User: The target is a nucleotidyltransferase domain protein from the Bacteroidota/Chlorobiota group, and the binder is a nanobody.

Target sequence: MCLKQANKVKMSEETINKIRKFFKDKPVIKAYLFGSYARNQHDEKSDIDILVELDYSQKVGIEYIRMQIDLEELLNTKVDLVSAGGLSKYVKPYIDKDKVLIYERYN

Starting nanobody: QVQLQESGGGLVQPGGSLRLSCAASGFTFLINSERWYRQAPGEEREFVAFISVVNGYTNYADSVKGRFTISRDNGKNTLYLQMNSLKPEDTAVYFCVAKDFLGRFSWGQGTQVTVSS

This is the structural model for those sequences.
């Protein structure tokens, strides 16, 4: 299922679908793009910034770090993976302004 | 905005060690991740090491893996690069780089590292 906000990001549909498939078996409820990719201001050296809402009803532990490693391998570029629960109240407004939903469990 | 100041460069013999520092100031709470890049004369800037400020994940270029260690002192807003087993091919200007949560990059001025007998 392609979410409305995902169409505002100029990342390829193939890449977005790779990310969606990746998260299906992870302790992730929602994932968003933010940063330069969400604003269509990225270049070939830009990191991909991903915000995740984690499912803490499961064991998350080291899975969070492993997701970042595996995403970098999957996407062949640097990935900044940030958990929503780990955001400071001072940072959250900056991310919320730009974020674009790309994955939601059960959608 | 974030300002970055590198220090700790210098002349060192092959096989030696050096520790670079990068002090961050300004709106440092916005820093998402930090990196070290290097540039030898006549070459493009080359990725060296990465650290996430949020989760501590680190990554290294293959050429430095096992010899260099990136770390951060969050209390001092200071990034470090510990360089061991230095080789002449490590000679370069080293830059620290910060990326904020808006995706903006801030670069330091660079510090020269020279590995020579």
């Amino acid at each position: 299922m392609c979410l409305k906000q995902a169409n505002k990001v100029k990342m390829s549909e193939e890449t977005i679908n790779k990310i969606r498939k990746f998260f299906k078996d992870k302790p992730v409820i929602k994932a968003y793009l933010f940063g330069s990719y969400a604003r269509n201001q990225h270049d070939e050296k830009s990191d991909i910034d991903i915000l995740v809402e984690l499912d803490y009803s499961q064991k998350v532990g080291i899975e969070y770090i492993r997701m970042q490693i595996d995403l970098e391998e999957l996407l062949n570029t640097k990935v900044d993976l940030v958990s929503a629960g780990g955001l400071s109240k001072y940072v959250k407004p900056y991310i919320d302004k730009d974020k674009v939903l790309i994955y939601e469990r059960y959608n | 905005q974030v300002q970055l100041q590198e220090s700790g460069g210098g002349l060192v013999q092959p096989g030696g060690s050096l520790r670079l520092s990068c002090a961050a100031s300004g709106f440092t709470f916005l820093i998402n991740s930090e990196r070290w890049y290097r540039q030898a004369p006549g070459e493009e800037r080359e990725f060296v090491a990465f650290i996430s400020v949020v989760n501590g994940y680190t990554n290294y270029a293959d050429s430095v893996k096992g010899r260099f260690t990136i770390s951060r002192d969050n209390g001092k807003n200071t990034l470090y690069l510990q360089m061991n087993s230095l080789k002449p091919e490590d000679t370069a200007v080293y830059f620290c780089v910060a990326k904020d949560f808006l995706g903006r990059f801030s670069w330091g001025q660079g510090t020269q590292v020279t590995v020579s007998s």

What is the site like?

Reply: The target presents an acidic cluster of Asp47, Asp49 and Asp80, a helical face running from Tyr64 to Glu72, and a hydrophobic patch including Phe34, Val82, Val91 and Tyr94. Numbering is sequential along each chain, not by an antibody scheme. Every structure and binding outcome here is computed rather than measured. Each candidate is built on and compared with the reference, the best design so far.

User: The first candidate changes the nanobody's Asn32 to Ala, Arg35 to Val and Phe101 to Lys. On the target, Asn32 touches Asp80, Arg35 pairs with Asp47, and Phe101 packs against Phe34, Val82, Val91 and Ile95. Which way does predicted binding move?

Reply: Downward, with no reliable pose. Losing a salt bridge and placing a charge in a hydrophobic patch could both hurt, but their effects aren't separable.

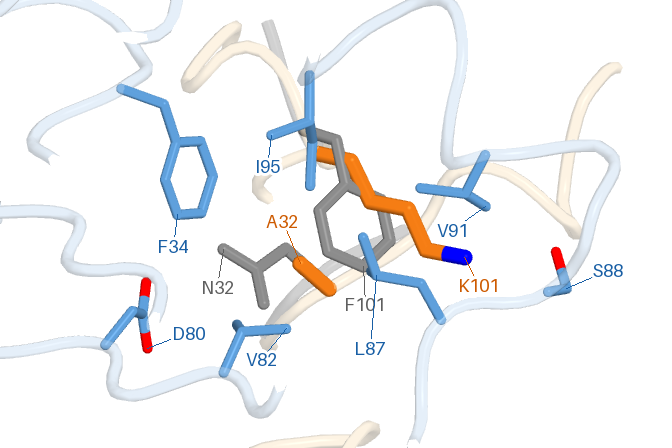
Phe101 to Lys and Asn32 to Ala, overlaid on the earlier pose near target Phe34 and Asp80, with old side chains gray, new ones orange and target residues blue. In every panel, a dashed line is a polar contact in that particular model; the text counts only contacts that most of the models share.

User: Next, CDR1 takes Phe29 to Leu, Asn32 to Tyr and Arg35 to Tyr. The originals contact target Tyr90, Asp80 and Asp47, respectively. Is this a predicted downgrade?

Reply: Yes, a downgrade, and its placement is uncertain. Again a positive charge leaves the acidic cluster, though any of the three may be responsible.

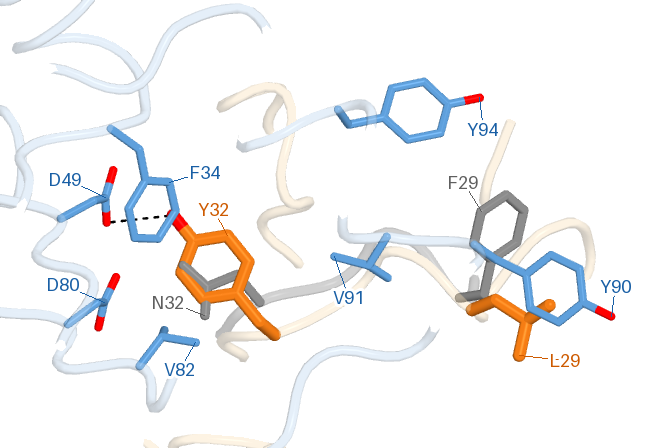
Asn32 to Tyr and Phe29 to Leu, near target Asp80 and Tyr90.

User: Leu102 in CDR3 rests on target Tyr94, and its backbone hydrogen-bonds to Arg39. Is Leu102 to Val bad news for modelled binding?

Reply: Neither good nor bad, so the reference stays. Valine keeps both contacts, which suggests that a smaller hydrophobic side chain suffices.

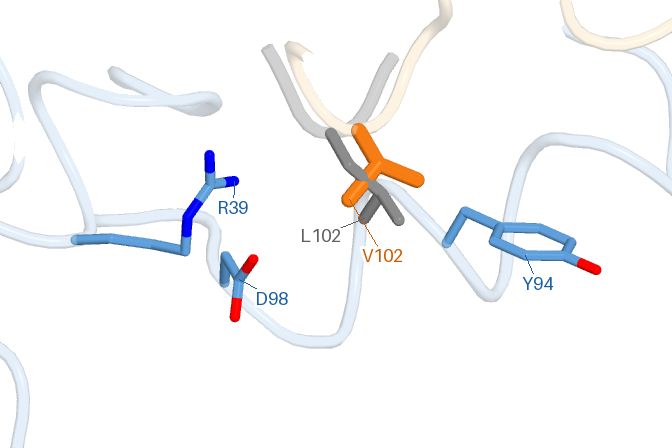
Leu102 to Val, beside target Arg39 and Tyr94.

User: Consider Ser33 to Asn, Asn55 to Val and Lys99 to His. Ser33 hydrogen-bonds to target Asp80, and Lys99 pairs with all three aspartates. Asn55 touches Tyr64 and Ile65 and hydrogen-bonds to Gln68 and the Leu81 backbone. Where does computed binding go?

Reply: Down, without a dependable pose. Valine's side chain cannot hydrogen-bond and histidine is mostly neutral, so several polar links may fail together.

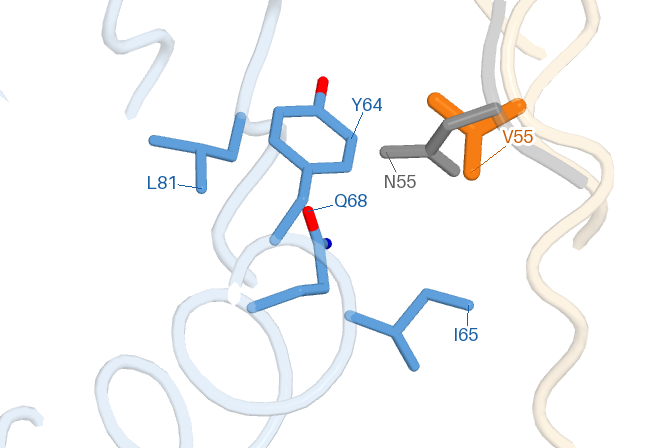
Asn55 to Val, near target Gln68 and Leu81.

User: Leu30 in CDR1 and Leu102 both lean on target Tyr94. Should Leu30 to Phe with Leu102 to Phe count as a predicted downgrade?

Reply: No, an upgrade, and it becomes the reference. Phe30 reaches target Val91 as well as Tyr94, while Phe102 keeps leucine's contacts. The nanobody's Phe29 leaves Tyr90. Fuller coverage of the hydrophobic patch may explain the gain, though this candidate alone can't assign credit.

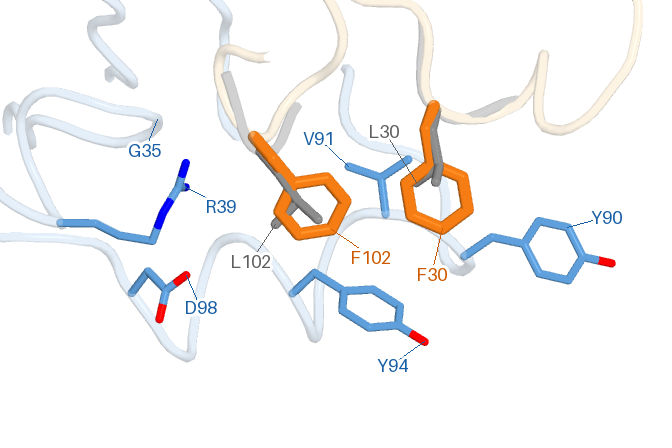
Leu30 to Phe and Leu102 to Phe, around target Arg39, Val91 and Tyr94.

User: Phe50 in CDR2 lies against target Asp80. Is Phe50 to Tyr bad news in the predictions?

Reply: No, good news, and Tyr50 is carried forward. It hydrogen-bonds to target Gln68 and Asp80 and packs against Lys78. The added hydroxyl probably satisfies polar neighbours that a bare ring cannot.

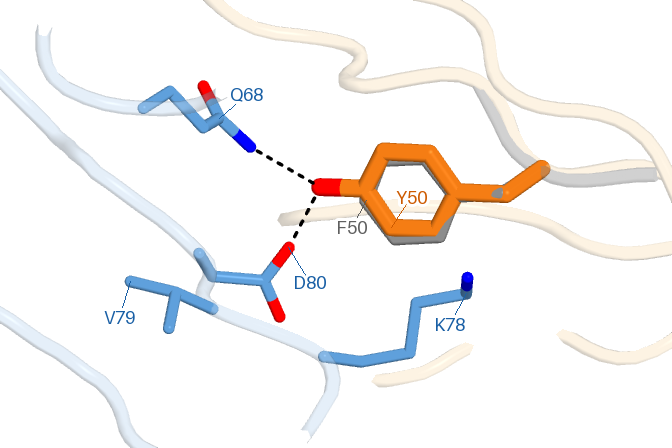
Phe50 to Tyr, among target Gln68, Lys78 and Asp80.

User: Now take Arg35 to Asn, Tyr50 to Phe and Tyr57 to Lys. Arg35 currently pairs with target Asp47 and Asp80, and Tyr50 has those hydrogen bonds. Tyr57 covers Ile65, Gln68 and Ile69 and hydrogen-bonds to Glu72. Which direction does modelled binding take?

Reply: Sharply downward, with no trustworthy pose. It gives up a charge, a helpful hydroxyl and a ring against the helix, so the damage may be shared.

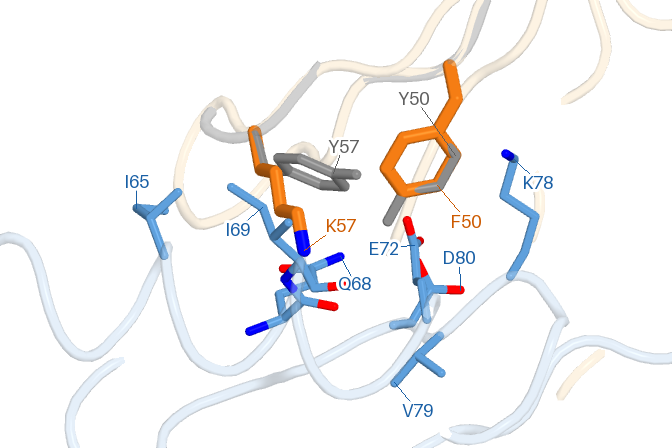
Tyr57 to Lys and Tyr50 to Phe, overlaid on the earlier pose near target Gln68, Glu72 and Asp80.

User: Ser33 in CDR1 hydrogen-bonds to target Asp80. Is Ser33 to Ala alone an expected downgrade?

Reply: Yes, a large one. Alanine only grazes Asp80. Since just a hydroxyl is removed, that hydrogen bond appears to matter greatly.

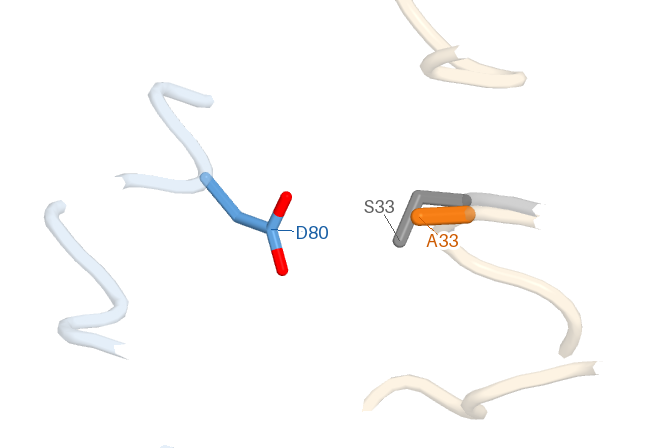
Ser33 to Ala, beside target Asp80.

User: Gly103 in CDR3 lightly brushes target Gly35, Ser36 and Asp49. Is Gly103 to Glu bad news for predicted binding?

Reply: Yes, very bad, and no convincing pose emerges. Glutamate would bring bulk and negative charge beside the target's aspartates, which likely repel it.

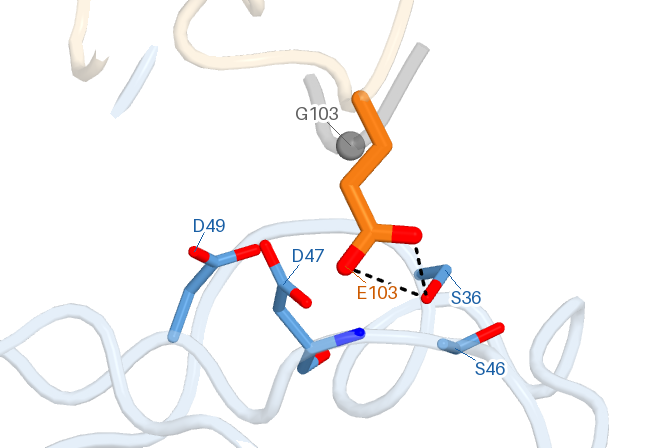
Gly103 to Glu, near target Ser36, Asp47 and Asp49.

User: Asn55 in CDR2 links target Gln68 and the Leu81 backbone while touching Tyr64 and Ile65. How does computed binding move with Asn55 to Arg?

Reply: Steeply down. Arginine hydrogen-bonds to Gln68 and the Tyr64 backbone but loses Leu81, and the nanobody's Tyr57 comes off Ile65. It seems too long to reproduce asparagine's fit.

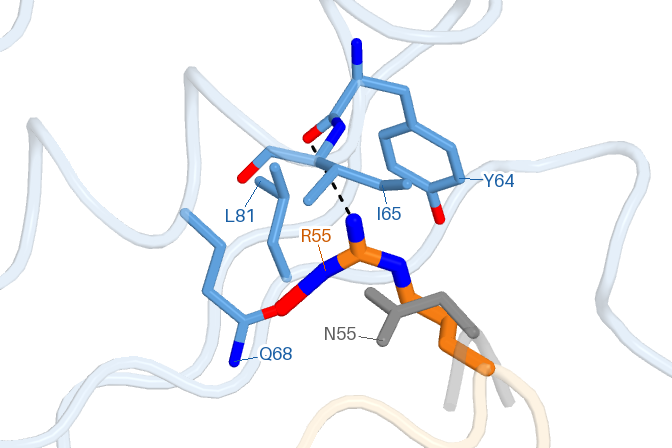
Asn55 to Arg, among target Tyr64, Gln68 and Leu81.

User: In the current reference, Phe102 contacts only target Tyr94. Is reverting Phe102 to Leu a predicted downgrade?

Reply: No, essentially a lateral move, so Phe102 stays. Leucine touches Tyr94 and makes the backbone hydrogen bond to Arg39. This suggests Phe30 supplied the earlier paired gain.

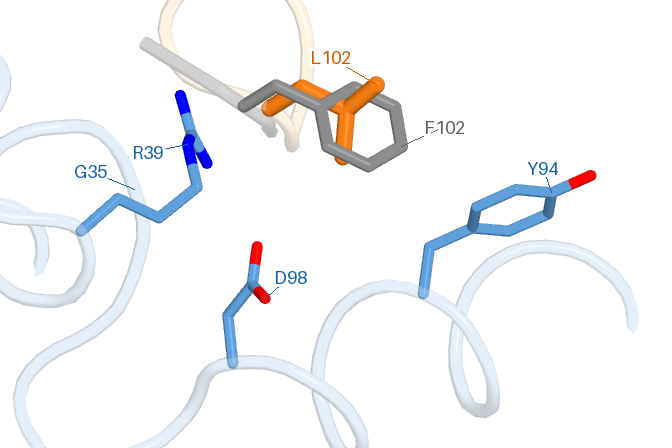
Phe102 to Leu, beside target Arg39 and Tyr94.

User: Is Asn55 to Leu, replacing the amide that bonds to target Gln68 and Leu81, bad news for modelled binding?

Reply: Yes, very bad. Leucine retains only the packing against Tyr64. It is close to asparagine in size, so the missing hydrogen bonds are the likely cause. Like arginine, it fails to engage the Leu81 backbone.

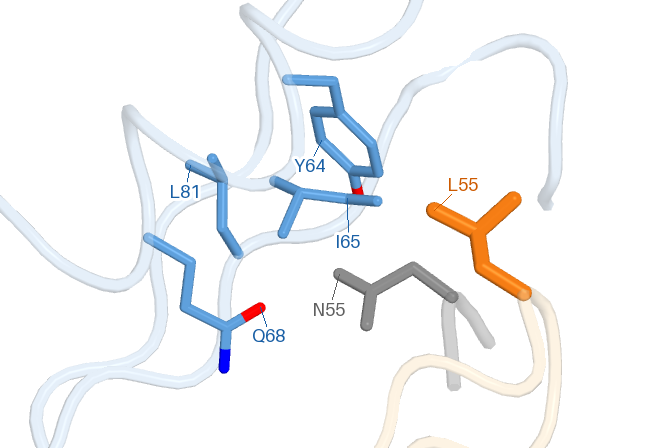
Asn55 to Leu, near target Tyr64, Gln68 and Leu81.

User: Which way does predicted binding go with Ser33 to His, replacing the hydroxyl that meets target Asp80?

Reply: Far downward. Histidine hydrogen-bonds to both Asp47 and Asp80, but other nanobody residues lose links: Arg35 to Asp80, Tyr50 to Gln68, and Asn55 to Leu81. The ring probably crowds the network. Together with the alanine result, this argues for a side chain both small and polar.

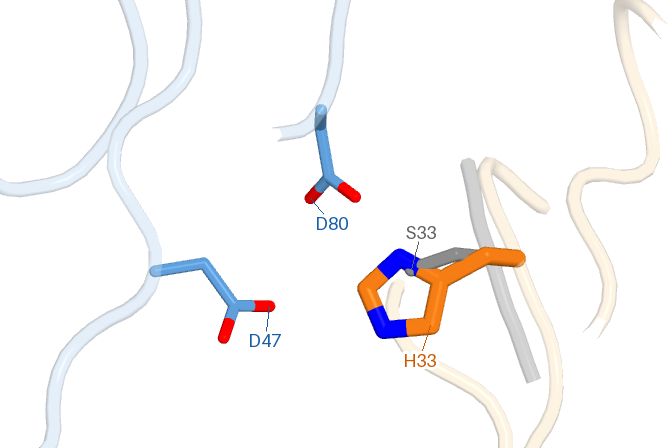
Ser33 to His, beside target Asp47 and Asp80.

User: Another candidate combines Ser33 to Arg, Val54 to Ile and Phe105 to Trp. Ser33 bonds to target Asp80, Val54 skims Tyr64, Leu81 and Val82, and Phe105 grazes Asp47. Is it a computed downgrade?

Reply: Yes, a severe one, with no reliable placement. Crowding at position 33 would fit the histidine result, although all three side chains grow and none is isolated.

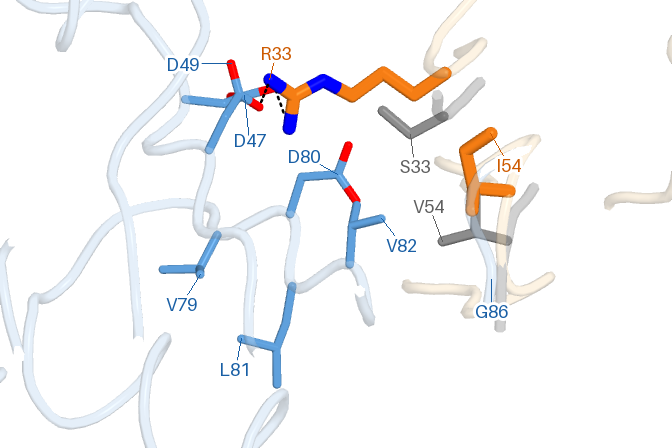
Ser33 to Arg and Val54 to Ile, near target Asp80, Leu81 and Val82.

User: Asn32 touches target Asp80, Tyr50 bonds to Gln68 and Asp80, and Tyr57 bonds to Glu72. Is combining Asn32 to Tyr, Tyr50 to Phe and Tyr57 to Phe bad news in the predictions?

Reply: Yes, very bad, and the pose is unresolved. Both phenylalanines lack the hydroxyls that made those bonds, and the bulkier residue at 32 may add to the cost.

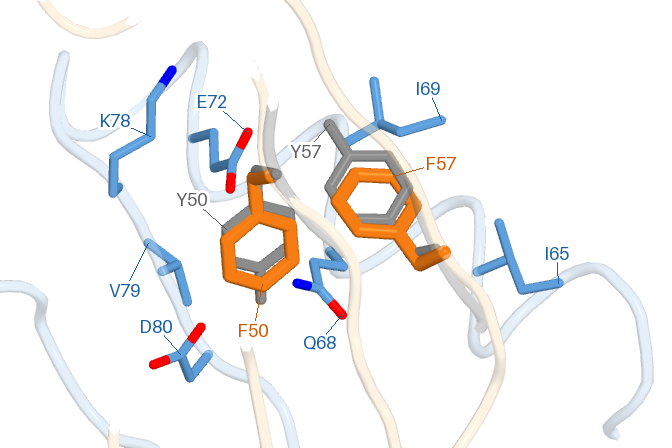
Tyr57 to Phe and Tyr50 to Phe, near target Gln68, Glu72 and Asp80.

User: What about Tyr50 to Phe with Phe102 to Met? Tyr50 holds target Gln68 and Asp80, while Phe102 rests on Tyr94. Where does modelled binding head?

Reply: Downward. Phe50 makes only glancing contacts. Met102 trades Tyr94 for packing and a backbone hydrogen bond with Arg39, and the nanobody's Phe101 loses a contact with target Leu87. The missing hydroxyl is the likelier cause, given its earlier benefit, but methionine may contribute.

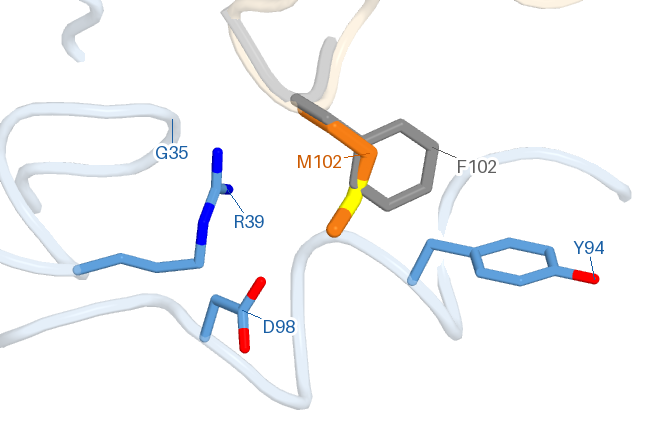
Phe102 to Met, near target Arg39 and Tyr94.

User: Take Phe30 to Arg, Asn55 to Lys and Tyr57 to Phe. Phe30 covers target Val91 and Tyr94, Asn55 bonds to Gln68 and Leu81, and Tyr57 bonds to Glu72. Is this an expected downgrade?

Reply: Yes, a large one, lacking a credible pose. A charge on the hydrophobic patch, a long replacement for asparagine and a lost hydroxyl are all plausible causes.

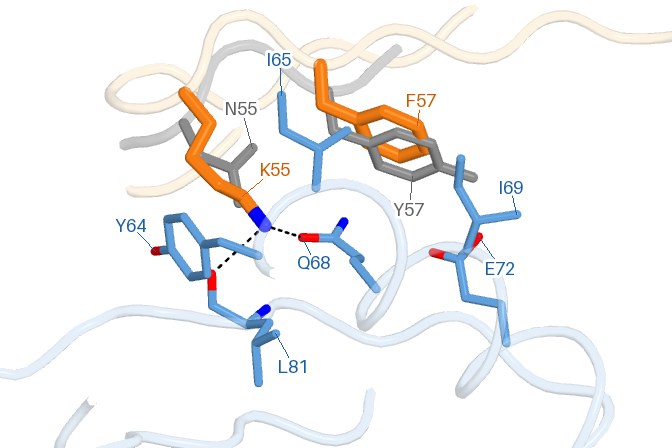
Asn55 to Lys and Tyr57 to Phe, near target Gln68, Glu72 and Leu81.

User: Asn32 touches target Asp80, Phe102 rests on Tyr94, and Gly103 brushes Gly35, Ser36 and Asp49. Is combining Asn32 to Leu, Phe102 to Leu and Gly103 to Ser bad news for predicted binding?

Reply: No, good news, and it becomes the reference. Leu32 packs against target Phe34 as well as Asp80. Ser103 sits against Gly35 and Ser36, hydrogen-bonding to Asp49 and the Ser36 backbone. Leu102 bonds to Arg39 through its backbone but leaves Tyr94. That reversion alone made little difference, so the gain probably comes from Leu32, Ser103 or both. Unlike glutamate, serine offers Asp49 a small, uncharged hydrogen-bond donor.

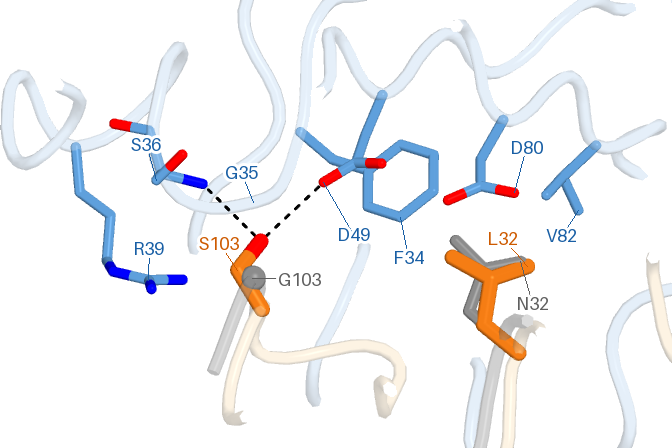
Gly103 to Ser and Asn32 to Leu, near target Phe34, Ser36, Asp49 and Asp80.

User: Which design is best overall?

Reply: That last candidate, which carries Leu30 to Phe, Asn32 to Leu, Phe50 to Tyr and Gly103 to Ser. Its predicted binding is far better than the starting design's, and its interface is modelled with confidence.

Final nanobody: QVQLQESGGGLVQPGGSLRLSCAASGFTFFILSERWYRQAPGEEREFVAYISVVNGYTNYADSVKGRFTISRDNGKNTLYLQMNSLKPEDTAVYFCVAKDFLSRFSWGQGTQVTVSS

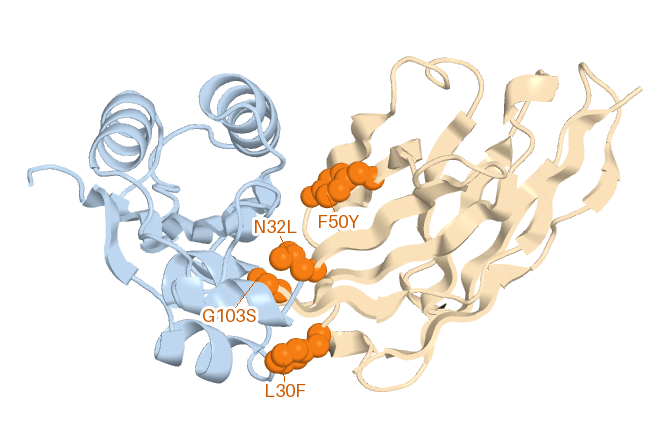
The final complex, with the target pale blue, the nanobody pale orange and side chains that differ from the start as orange spheres.

User: What does this target want from a binder?

Reply: At the target's acidic cluster, the predictions favor small hydroxyl-bearing residues, Ser33 and probably Ser103, with Tyr50 linking Asp80 to Gln68. The nanobody's Arg35 and Lys99 supply complementary charge, though neither is changed in isolation.

Along the target's helix, they favor Asn55, whose short amide reaches both Gln68 and the Leu81 backbone. Tyr57 also looks worth keeping for its packing and its bond to Glu72, on evidence from combined substitutions only.

Over the hydrophobic patch, they favor the nanobody's Phe30 and Phe101, with Leu32 beside target Phe34, although these too change only in combinations. Position 102 is forgiving, accepting leucine, valine or phenylalanine.

The predictions argue against removing the hydroxyls at nanobody positions 33 and 50, enlarging Ser33, replacing Asn55 with a long or nonpolar side chain, and putting an acid at 103. Charges on the hydrophobic patch also look risky, and a new hydrogen bond appears to be a poor trade when it disrupts those around it.